# Side-chain swaps in a minibinder for a Lactobacillus DUF3310 protein

The target is a DUF3310 domain-containing protein from an unclassified Lactobacillus.

Target sequence: MEVYDDVNNPRHYTEYYPLQPIDVIENTQMSYNLGQIFKYLVRAPYKNNELEDLKKAKYYVKLLKSEEIKNFLNFPFSKKYIYEFFEKALDKNALSPFIFFNAFDESFANKDDQSFVKLLKEQIESRIEYLS

Starting binder: DEDDEGLSEEEKAEKERLKNIAAVRQKIIRRILRVLEEIDDDEDDPEERAKAKRNRAEFRRLMNLALRPNATEESLSEIWAEVQ

A model of the two together, with the target as the first chain:
């Protein structure tokens, strides 16, 4: 049941205190490299340089190490913050941020860092090719 | 209310079409996120774990379809019927 869009829920406070990318990064123990990937993917559709941000995200995917990904996937609150962030991010036609969600959701049940990296690489490249 | 003032009839129709696509996509993705979040990957019963795995795969397929940039209002309406 949808509670955050009720008339009794002050929309001004919801918009003033949205869950921001930095809040997700800091509360899920993301590494520097993982935080950069998250940041560039979620901001890509809101800048005039979507292709450039996707290429930056792609660069940081190459730098990911297995341990960084497993630490994020094993952290108890990562699921909560990722699902909450993406539920709140759905008020627009922003499709590129969901590349991160898909990689997370596919990987977290089995703590599968290889699937996480594979999906990021494949979906970022697919989006880059679409925009080119 | 004259948000459409100055637009041709073709431009008004296209604006409305894009608005409808975005609205349907948004509610589909939100529904899928809620379903995926509630799937219990840690079920002790092997039959329930297998069911959870099948459900997650199905809703992820529907999510990927809804996220296609060229999705139409018709294709999204079909997805919406499946996630109910």

Nothing here was measured in the lab: every structure and every effect on binding is a computer prediction.

1. P69->I sends computed binding sharply down. The binder's P69 sits in a loop against target residues L95 and Y130, and the mutant cannot be placed on the target with confidence. Isoleucine is also hydrophobic, so what is missing may be proline's compact ring and its hold on the loop's shape.

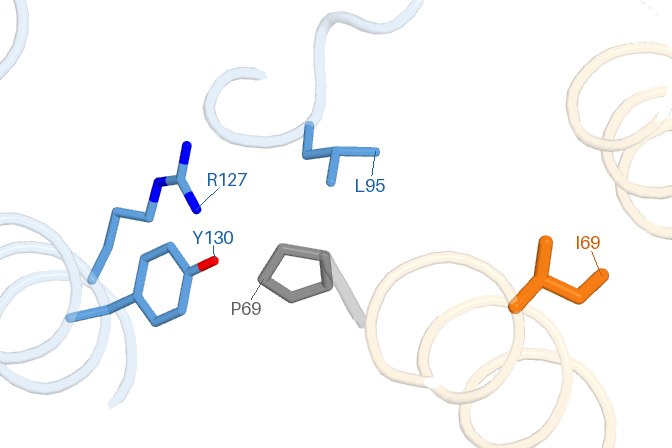
P69->I overlaid on the earlier pose, with the old side chain in gray, the new one in orange, and target residues L95, R127 and Y130 in blue. These views use one predicted model apiece and draw its polar contacts as dashes; only those that persist from model to model count as bonds in the text.

2. R25->Q is predicted to impair binding severely. In the binder's first helix, R25 lies against the target's L95. Glutamine is shorter and uncharged, so lost reach could matter, but the mutant has no reliable docked structure to check this against.

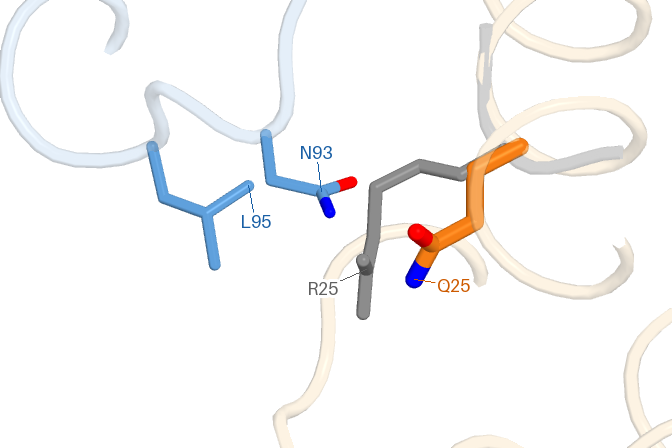
R25->Q overlaid on the earlier pose, near target N93 and L95.

3. R60->S/M63->N brings a large predicted loss. On the binder's second helix, R60 forms salt bridges with the target's D105 and E106, while M63 touches its F101. Small polar residues supply neither the charge nor the greasy surface, and either omission could explain why the docking becomes uncertain.

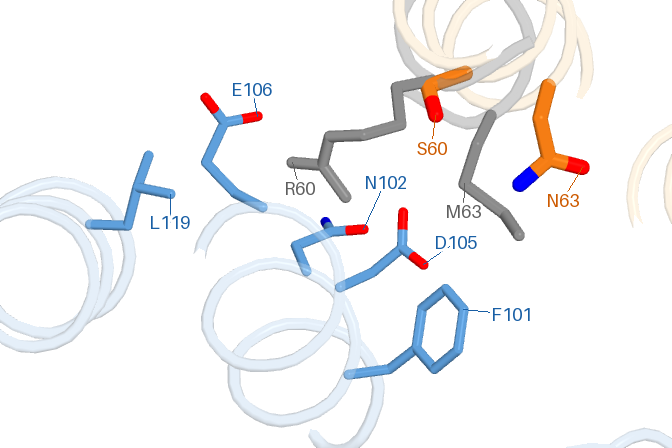
R60->S/M63->N overlaid on the earlier pose, with target F101, N102, D105 and E106.

4. With L33->I/M63->F, computed binding goes up, making this the best design so far. I33 keeps leucine's contacts with target F86, E87 and F101 but gives up L90 and F98. F63 reaches beyond F101 to the target's F98 and N102, and the binder's R60 gains a hydrogen bond to N102. An aromatic ring plausibly suits this phenylalanine-rich patch, though this mutant alone cannot divide the credit.

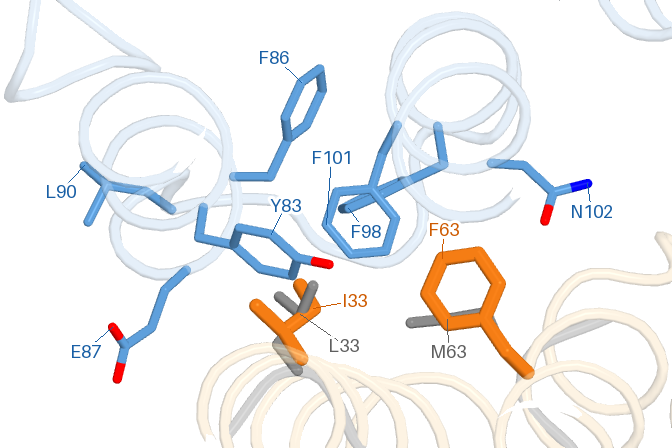
L33->I/M63->F among target F86, E87, L90, F98, F101 and N102.

5. I33->L/E37->F is predicted to weaken binding greatly. The binder's E37 rests on target Y83 and makes a backbone hydrogen bond to K79; after the swaps, the binding mode is unclear. Leucine was accommodated at 33 in the starting design, so suspicion falls on the bulky ring at 37.

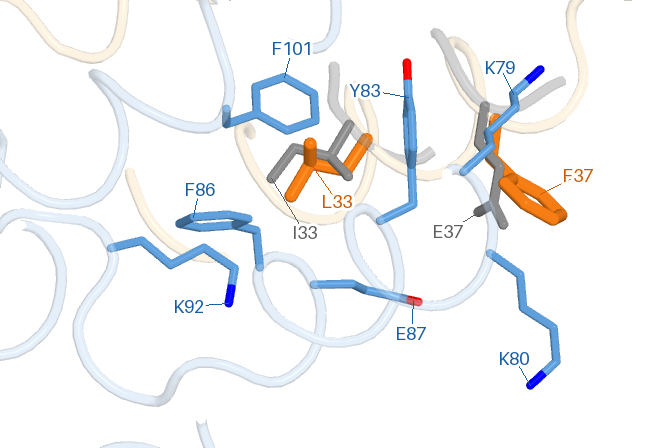
I33->L/E37->F beside target K79, Y83, F86, E87 and F101.

6. Q26->Y/L36->H gives a steep predicted loss. The binder's Q26 hydrogen-bonds to the target's loop backbone at L90 and K92, and L36 nestles against target Y83, F101 and D105. Tyrosine may crowd the loop, or histidine may be too polar for the aromatic patch. No dependable complex emerges to tell us which.

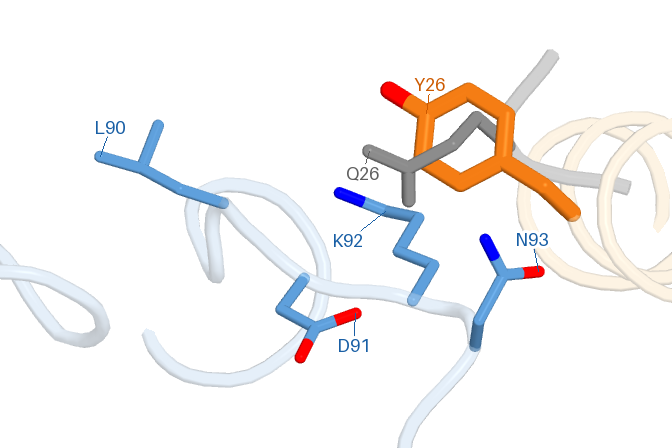
Q26->Y beside the target loop of L90, D91, K92 and N93.

7. Computed binding falls a long way with R34->Y/R60->M. Both binder arginines pair with acidic target residues, R34 with E87 and R60 with D105 and E106. Neutral replacements cannot make these salt bridges, a likely reason the mutant finds no convincing position, although the two swaps cannot be judged separately.

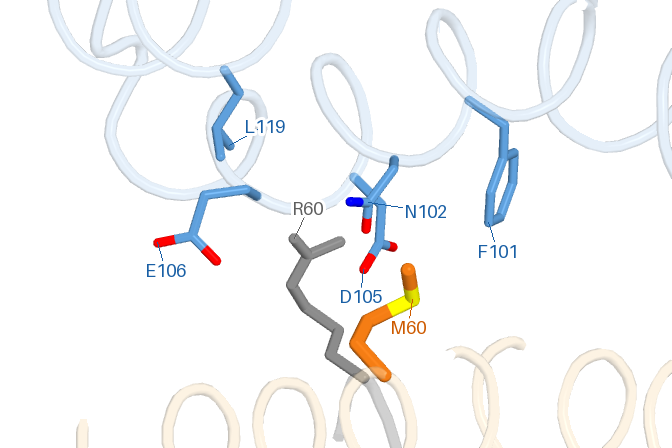
R60->M overlaid on the earlier pose, facing target N102, D105 and E106.

8. I33->F is predicted to impair binding badly. The binder's I33 fits among target F86, E87 and F101, and with phenylalanine there the docking is unreliable. Aromatic neighbours do not guarantee room for another ring, and this one is probably too big.

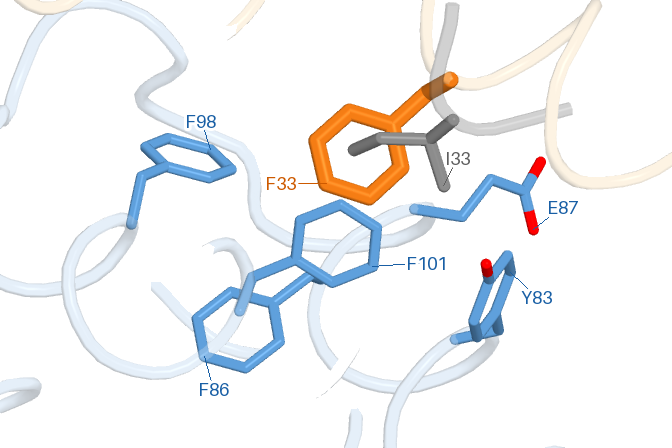
I33->F among target Y83, F86, E87, F98 and F101.

9. For A22->G/I29->S, the result is a large predicted loss. The binder's A22 makes a backbone hydrogen bond to target N93, and I29 leans on target K92 and F98. Glycine tends to loosen a helix and serine removes hydrophobic surface, so either could leave the complex as ill-defined as it is.

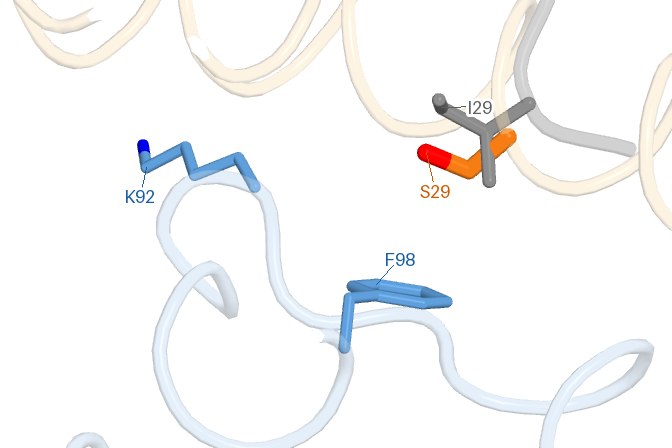
I29->S next to target K92 and F98.

10. Q26->N/F63->T takes computed binding down. N26 keeps the hydrogen bonds to the target's L90 and K92 backbone and adds one to N93. T63, however, loses target F98 and F101 and only grazes N102, while the binder's R60 and N64 lose hydrogen bonds to N102. These changes point to the missing ring as the likelier cause.

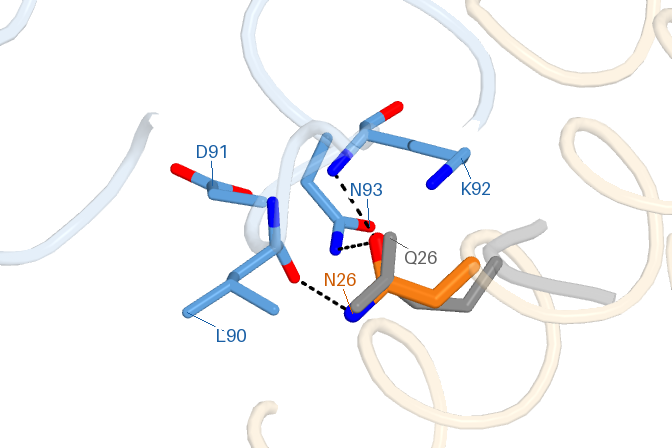
Q26->N beside target L90, D91, K92 and N93.

11. I33->V causes a major predicted loss and leaves the binder's placement uncertain. Valine is only one carbon smaller than isoleucine, but it may fall short of target F86 and F101. With phenylalanine also faring poorly, the acceptable size range looks narrow.

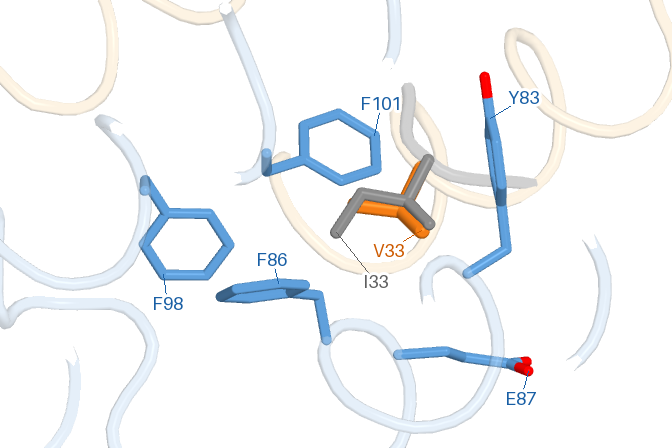
I33->V among target Y83, F86, E87, F98 and F101.

12. Under P69->M, computed binding drops steeply. Flexible methionine might seem able to cover target L95 and Y130, yet no trustworthy arrangement results. Like the isoleucine swap, this suggests that the binder's loop needs proline's shape more than a generic hydrophobic group.

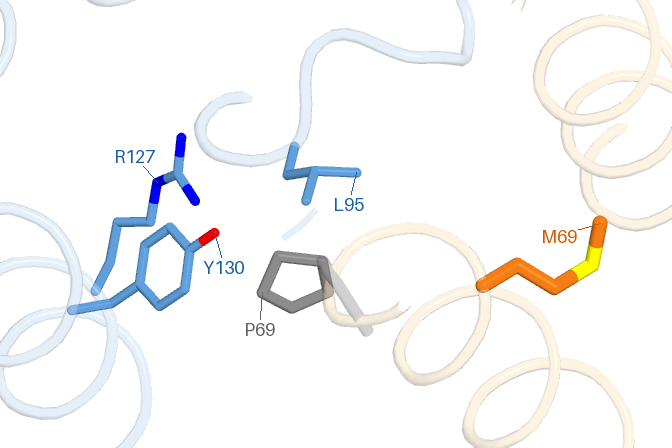
P69->M overlaid on the earlier pose, near target L95, R127 and Y130.

13. D41->T is predicted to improve binding, and it joins I33 and F63 in the best design so far. In a binder loop, D41 touches target A109, whereas T41 has no steady partner. The binder's R60 also stops resting against target N102. The contacts do not explain this gain, though shedding a negative charge might help on a face bearing the target's D105 and E106.

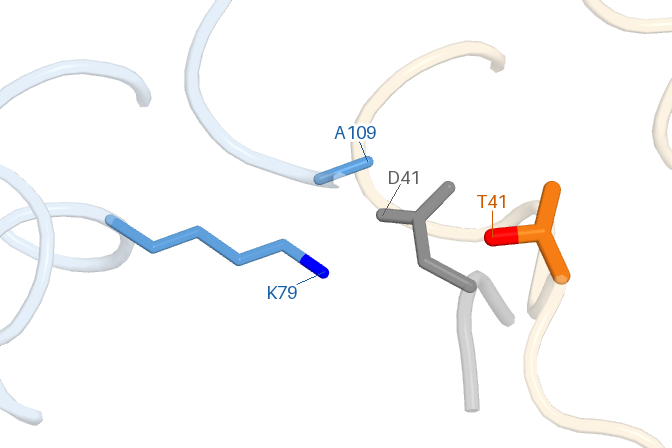
D41->T with target K79 and A109.

14. R25->S/R56->W comes with a heavy predicted loss. By now the binder's R25 hydrogen-bonds to target N93, while R56 hydrogen-bonds to target Y83 and forms a salt bridge with D105. Serine may be too short and tryptophan too bulky. The mutant's docking is too uncertain to single out either.

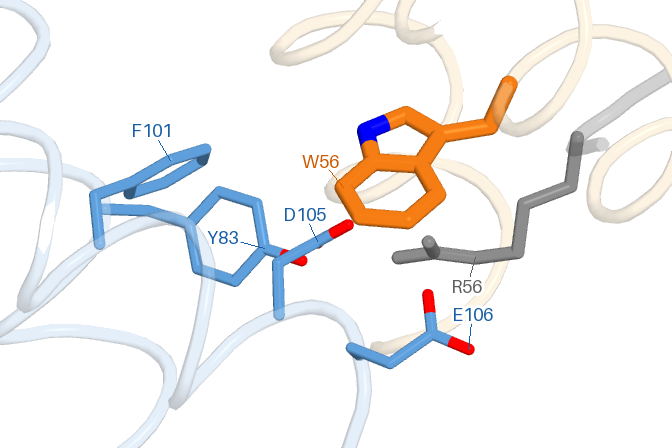
R56->W overlaid on the earlier pose, near target Y83, F101, D105 and E106.

15. I33->L leaves computed binding about the same, so isoleucine stays. L33 keeps target F86, E87 and F101 and adds F98, but the binder's R60 loses its hydrogen bond to the backbone of target N102, and binder E37 comes close to the like-charged target E87. Since either isomer serves, F63 probably drove the gain in mutant 4, and F37 the loss in mutant 5.

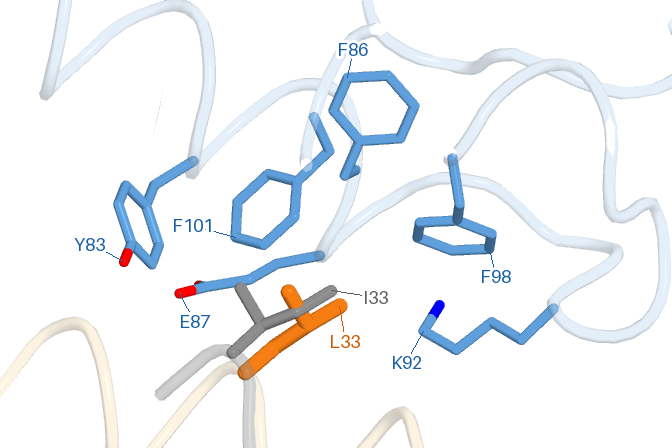
I33->L among target F86, E87, F98 and F101.

16. R25->N/E37->I is predicted to impair binding greatly, and the complex is poorly defined. Asparagine may not reach target N93 as the binder's R25 does, and isoleucine puts a branched, nonpolar group where E37 meets target K79 and Y83. Both positions have featured in earlier losses, so the blame stays open.

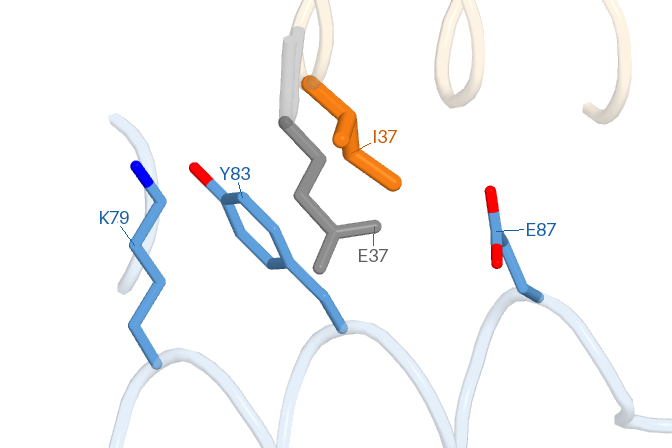
E37->I beside target K79, Y83 and E87.

17. With I33->L/F63->L, computed binding goes far down. L33 touches target F86 and F101 but not E87. L63 keeps only F101, letting go of the target's F98 and N102, and the binder's R60 loses its hydrogen bonds to N102. Because I33->L alone made little difference, the loss most likely comes from position 63, where hydrophobicity without the broad ring seems insufficient.

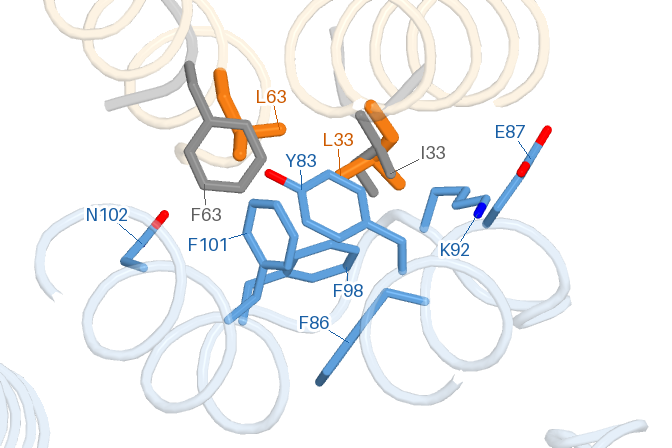
I33->L/F63->L with target F86, E87, F98, F101 and N102.

18. I33->R produces a large predicted loss, with no credible docked structure. The target's E87 might look like a partner for arginine, but binder position 33 also faces F86 and F101. A long, charged side chain probably fits badly between those rings.

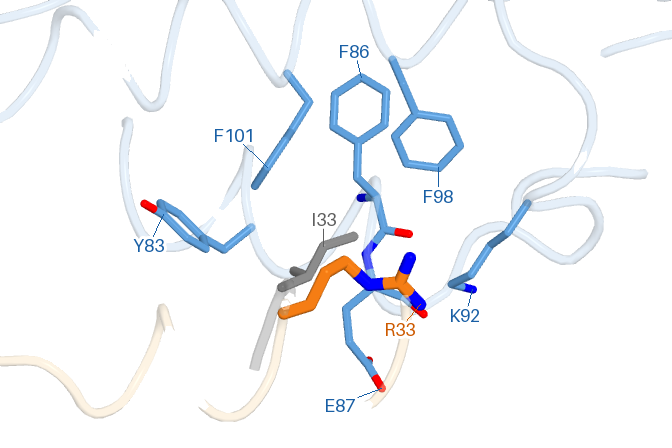
I33->R overlaid on the earlier pose, among target F86, E87, F98 and F101.

19. R56->H yields a predicted gain and is kept. The binder gives up arginine's salt bridge to target D105 and its hydrogen bond to Y83. In exchange, H56 hydrogen-bonds to D105 and sits against both D105 and A109, while the binder's T41 gains a hydrogen bond to the A109 backbone. A compact polar ring seems to fit here well enough to outweigh the lost charge pair.

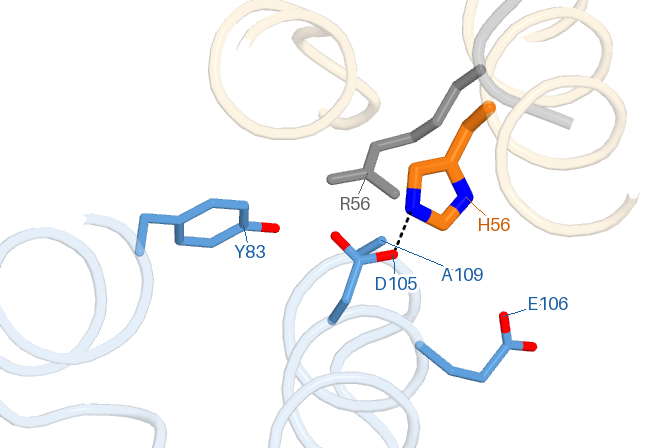
R56->H with target Y83, D105, E106 and A109.

The best design overall carries L33->I/D41->T/R56->H/M63->F. It is predicted to bind far better than the starting design, with a confidently modelled interface.

Final binder: DEDDEGLSEEEKAEKERLKNIAAVRQKIIRRIIRVLEEIDTDEDDPEERAKAKRNHAEFRRLFNLALRPNATEESLSEIWAEVQ

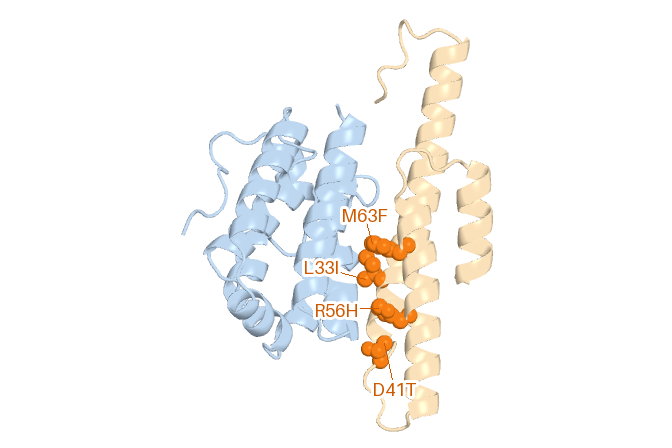
The final complex, with the target in pale blue, the binder in pale orange and the changed side chains as orange spheres.

So what does this target want? The predictions favor a closely fitted hydrophobic centre over its F86, F98 and F101. That means isoleucine or leucine at binder position 33 and phenylalanine at 63, flanked by I29, L36 and L67. Proline is preferred at 69, against target L95 and Y130.

Around that centre, the predictions favor polar partners. Binder R30 and R34 pair with target E87, and R60 with D105 and E106. Binder R25 and Q26 hold the target's L90 to N93 loop, E37 meets its K79 and Y83, and N64 bonds to its N102. Histidine at 56 and threonine at 41 suit the edge by target A109. Evidence for keeping binder residues 26, 29, 34, 36, 37 and 60 comes only from paired swaps, and 30, 64 and 67 were never varied.

The changes to avoid, going by the predictions, are a smaller, aromatic or charged residue at 33, losing the ring at 63, replacing P69, shortening R25, and probably removing the charge at 60 or putting a bulky hydrophobic group at 37.